# Design review: a minibinder against an Rrf2 family protein

The target is an Rrf2 family protein from Actinomycetes, possibly a single domain of it.

Target sequence: MLDIRFSSGLMAMLILAAAEEDGAPTLSSAQLAERMDTNASLVRKLLVPLARAELVVCTKGRAGGARLARPAEQITLAEIYRCSTGDKPLWNCRSGNEHDCRVAANAQSYFAELTAEAEQAVLGALGDRTLADGVRELQRLDREPSTSPAGTPHETASVEGLGRGK

Starting binder sequence: SQAAKMRAQFSRVRRKFAKFEKEGDPKFQSLIKRIVALLGVLEKSEGTAEELENEMNPLMKVVDELLDEYLADLSKALLDVFVELDNIN

All structures and binding effects here are computed predictions, not laboratory measurements.

## Round 1

A72G+F82L is predicted to bind far more tightly than the starting design and becomes the baseline. In binder helix 3, Ala72 rests against target Cys58, Thr59 and Lys60, whereas glycine only grazes them. In helix 4, Leu82 packs against target Val48, which phenylalanine hardly reaches. Smaller side chains may let the helices settle better, though neither swap is tested alone.

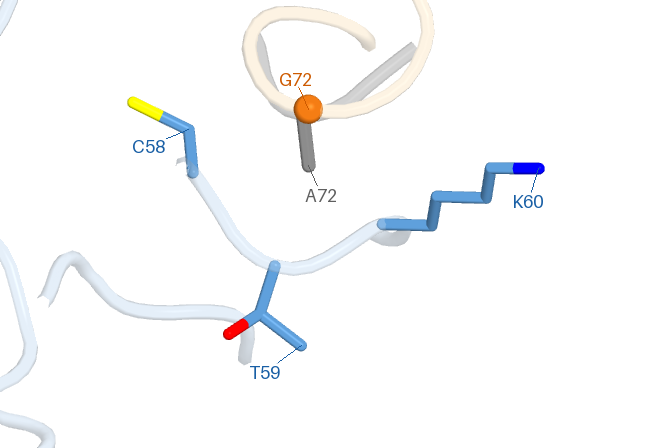
A72G beside target Cys58, Thr59 and Lys60, with the old side chain gray, the new one orange and target residues blue. Each close-up shows one of several predicted models, with close polar atoms joined by dashes; the text counts only contacts that most of the models share.

## Round 2

D68E+D80R is predicted to bind far worse, so the baseline stays. Binder Asp68 in helix 3 forms salt bridges with target Arg44 and Arg62, and Asp80 in helix 4 pairs with target Arg52. The variant cannot be placed reliably. Glutamate keeps its predecessor's charge, so repulsion between the new arginine and Arg52 is the likelier cause.

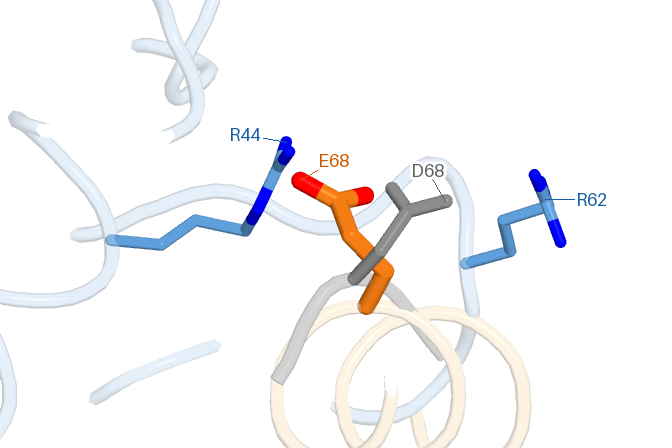
D68E laid onto the earlier design's pose, near target Arg44 and Arg62.

## Round 3

E69A+K76F badly underperforms in silico and is dropped. Alanine removes binder Glu69's salt bridge to target Arg62, while phenylalanine replaces a helix 4 lysine lying against the like-charged target Arg52. No dependable complex emerges, so the cause is uncertain, but the ring may be too bulky there.

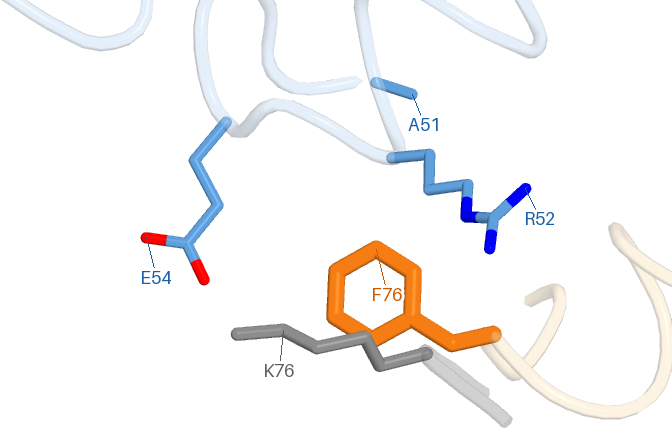
K76F with target Ala51, Arg52 and Glu54.

## Round 4

M60V+D73E, both in helix 3, is inferior by the score and is not kept. Binder position 60 skims target Lys45 before and after, and position 73 stays against target Lys60. These unchanged contacts do not explain the loss.

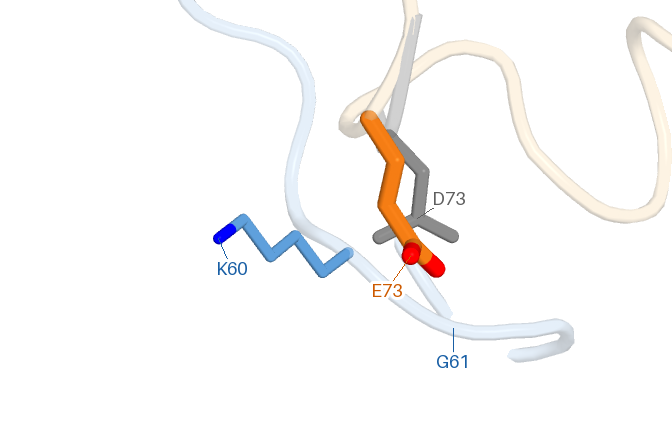
D73E next to target Lys60 and Gly61.

## Round 5

D64E+E69K+D73L is predicted to diminish binding, and the baseline stands. Binder Glu64 keeps the hydrogen bond to target Ser41 but loses aspartate's packing there and its salt bridge to target Arg44. Lys69 gives up the pairing with target Arg62, while Leu73 still lies on target Lys60. Stripping negative charge from helix 3 plausibly suits this basic surface poorly.

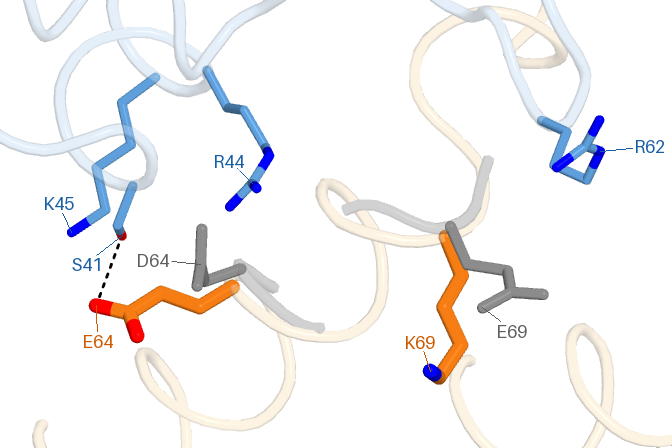
D64E+E69K with target Ser41, Arg44, Lys45 and Arg62.

## Round 6

With D80N+L82A, the design is predicted to bind much more weakly and is set aside. Asparagine cannot reproduce binder Asp80's salt bridge to target Arg52, and alanine offers target Val48 less nonpolar surface than Leu82 does. Either loss could matter, as the variant has no trustworthy bound structure to inspect.

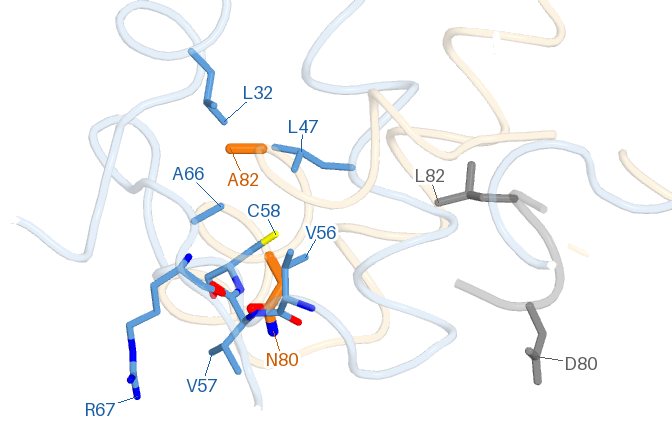
D80N+L82A laid onto the earlier design's pose, with target residues including Leu47, Val56 and Cys58.

## Round 7

K76P+V83I is predicted to boost binding, and both helix 4 swaps enter the baseline. Binder Pro76 still packs against target Arg52, sheds lysine's repelling charge and gains a backbone hydrogen bond to that arginine. Proline is often tolerated near the start of a helix. The larger Ile83 keeps valine's contacts with target Pro49 and Arg52 and extends to Val48. Binder Asp86 also gains salt bridges to target Arg5 and Lys45. Either swap may be responsible.

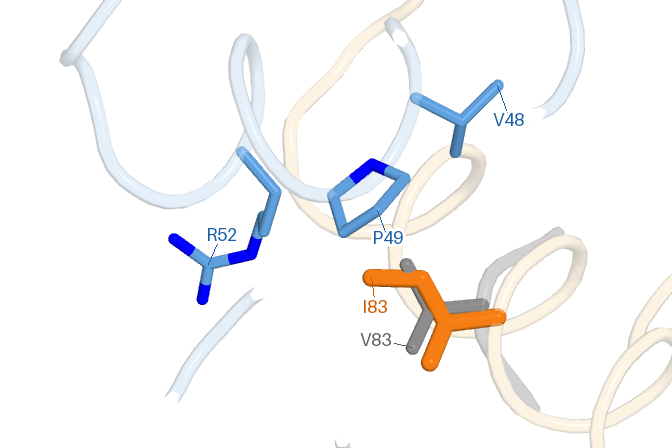
V83I among target Val48, Pro49 and Arg52.

## Round 8

D64E+L67P is far inferior by the score, leaving the baseline unchanged. Binder Leu67 lies against target Arg44, Lys45 and Val48, and proline would likely sacrifice that packing and distort helix 3. The variant finds no convincing placement. Because the round 5 design still docks with Glu64, proline is the stronger suspect.

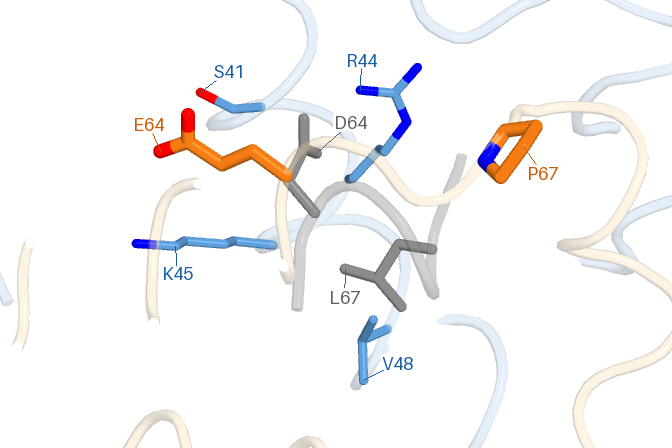
D64E+L67P with target Ser41, Arg44, Lys45 and Val48.

## Round 9

K5I+E69Y+D86F outperforms the baseline in silico and replaces it. Binder Tyr69 exchanges a salt bridge with target Arg62 for a hydrogen bond and packing. In helix 4, Phe86 trades salt bridges to target Arg5 and Lys45 for packing against Lys45 and Val48, whose hydrocarbon portions suit an aromatic ring. In helix 1, Ile5 loses lysine's faint contact with target Gly96 and Gln108. The added packing may explain the gain, but no swap is isolated.

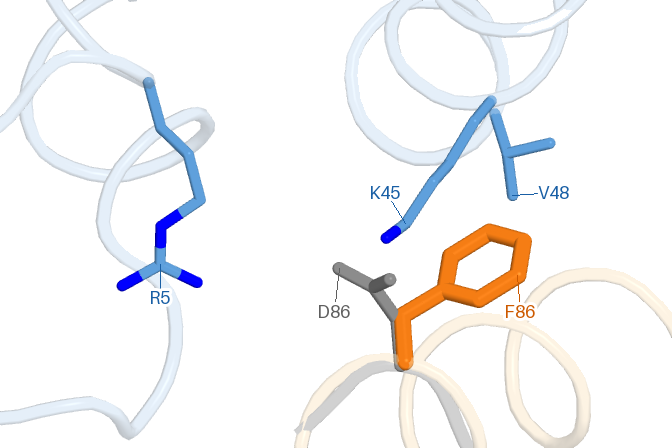
D86F near target Arg5, Lys45 and Val48.

## Round 10

Y69E+L79M is predicted to bind about as well as the baseline, which is retained. Binder Glu69 restores the salt bridge to target Arg62. In helix 4, Met79 keeps leucine's contacts with target Ala51 and Arg52 and adds Val48. Unless the effects cancel, both positions appear to accept these alternatives.

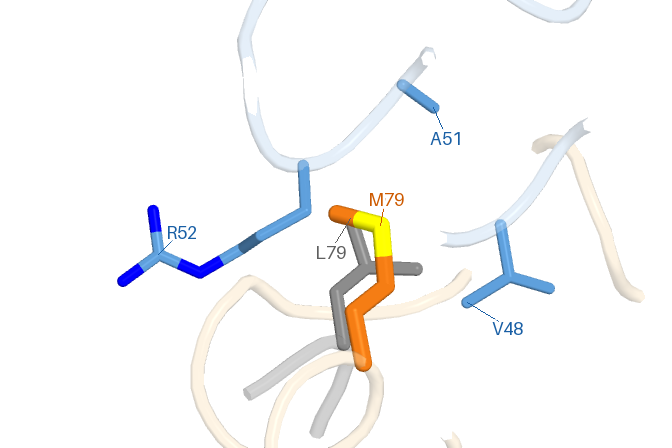
L79M facing target Val48, Ala51 and Arg52.

## Round 11

D68S+I88L is level by the score and is not adopted. Binder Ser68 still touches target Arg44 but lacks aspartate's salt bridges to Arg44 and Arg62, which suggests they are dispensable. Position 88, in a binder loop, makes no lasting target contact with either side chain.

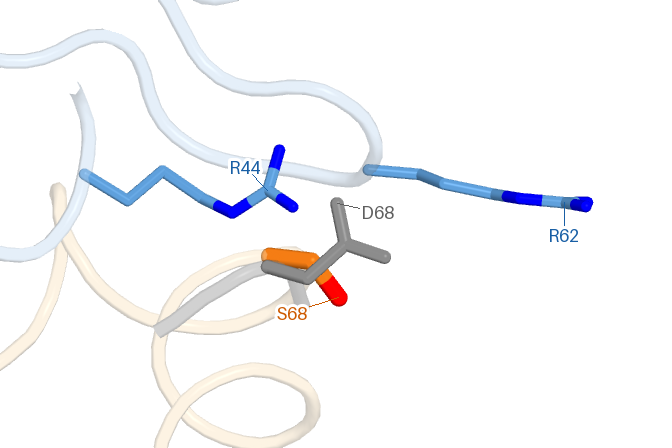
D68S beside target Arg44 and Arg62.

## Round 12

D64N+L67A+L82I is predicted to diminish binding sharply and is discarded. Asparagine removes the charge that binder Asp64 presents to target Arg44, and alanine truncates Leu67, which covers target Arg44 and Val48. Binder Leu82 only brushes Val48 in this baseline. The helix 3 swaps therefore seem likelier causes, though the variant's binding geometry is unresolved.

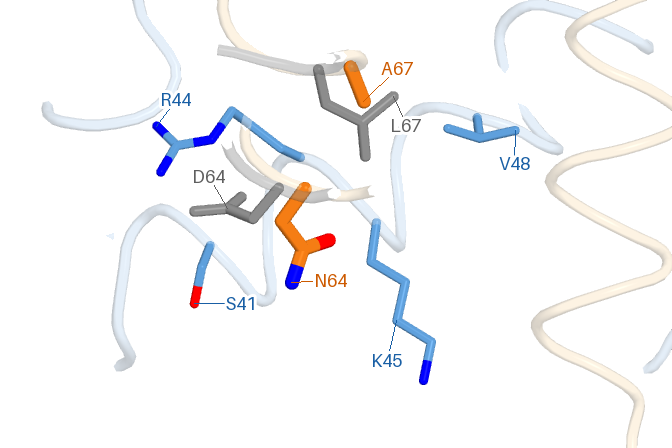
D64N+L67A laid onto the earlier design's pose, with target Ser41, Arg44, Lys45 and Val48.

## Round 13

D68I+D73F leaves predicted binding essentially unchanged, and the baseline holds. Binder Ile68 loses aspartate's salt bridges but stays against target Arg44 and gains a backbone-to-backbone hydrogen bond with target Ala63. Phe73 lies over target Lys60 and Gly61, giving up a hydrogen bond to the latter's backbone. Neither position seems to require an acid here.

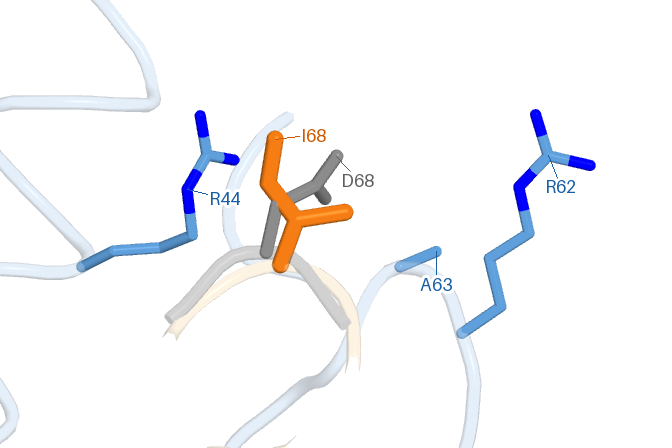
D68I with target Arg44, Arg62 and Ala63.

## Round 14

S1N+Y69Q roughly matches the baseline in silico and is not carried forward. The binder's first residue has no stable target contact either way. Gln69 only skims target Gly61 and Arg62, losing tyrosine's hydrogen bond and packing. This hints that the round 9 gain owes more to another swap, plausibly D86F.

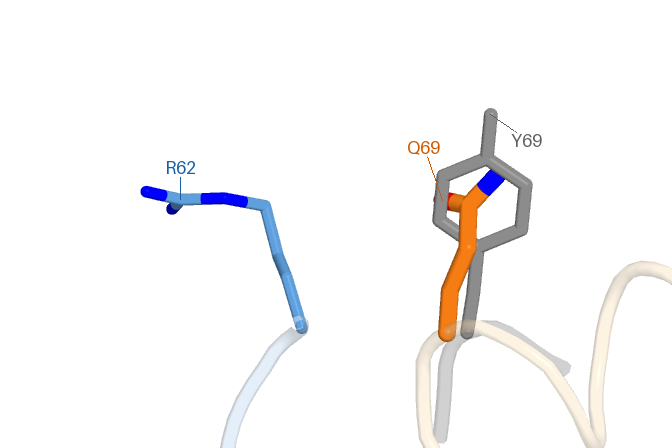
Y69Q next to target Arg62.

## Round 15

Y69E+G72I+L79Q is predicted to bind far more weakly and is rejected. Binder Ile72 presses on target Cys58, Thr59 and Lys60, where glycine leaves room. Binder positions 68 and 69 lose their polar links to target Arg62, suggesting that the bulk displaces helix 3. Gln79 shifts from target Ala51 to Val48 while keeping Arg52, bringing a polar amide to a largely nonpolar patch. Glu69 is tolerated in round 10, so suspicion falls on the other swaps.

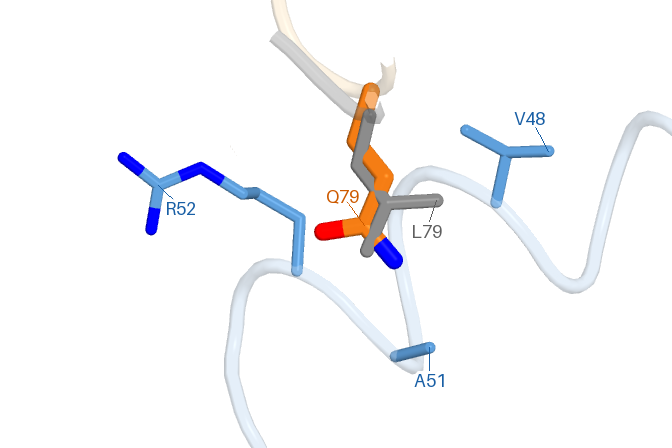
L79Q among target Val48, Ala51 and Arg52.

## The best design

The round 9 baseline is the best overall and is predicted to bind far better than the start. It carries K5I+E69Y+A72G+K76P+F82L+V83I+D86F, and its interface is modelled with confidence.

Final binder sequence: SQAAIMRAQFSRVRRKFAKFEKEGDPKFQSLIKRIVALLGVLEKSEGTAEELENEMNPLMKVVDELLDYYLGDLSPALLDVLIELFNIN

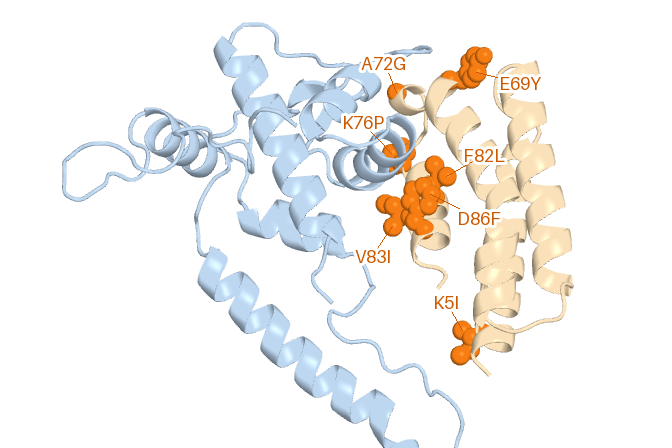
The final complex, with the target pale blue, the binder pale orange and side chains that differ from the start as orange spheres.

## What this target wants from a binder

The predictions favor nonpolar side chains from binder helices 3 and 4 along the target helix spanning Arg44 to Arg52. Binder Leu67, Ile83 and Phe86 surround target Val48, Leu71 meets target Leu47 and Cys58, and Leu79 covers target Ala51 and Arg52, where methionine also serves. Leucine is the favored residue at binder position 82 despite its light contact.

Around that patch, the predictions favor binder Asp64 opposite target Arg44 and binder Asp80 opposite target Arg52. They also favor glycine at binder position 72, beside target Cys58 to Lys60, and a compact, uncharged proline at 76. Binder positions 68, 69 and 73 are more permissive, even though they make salt bridges or hydrogen bonds.

Because every swap is tested alongside others, the cautions are inferences. The predictions argue against neutralizing or reversing binder Asp80, altering Asp64, and replacing Leu67 with proline or alanine. They also disfavor designs with bulk at 72, an aromatic ring at 76, a polar residue at 79, or a positive charge at 69 facing target Arg62.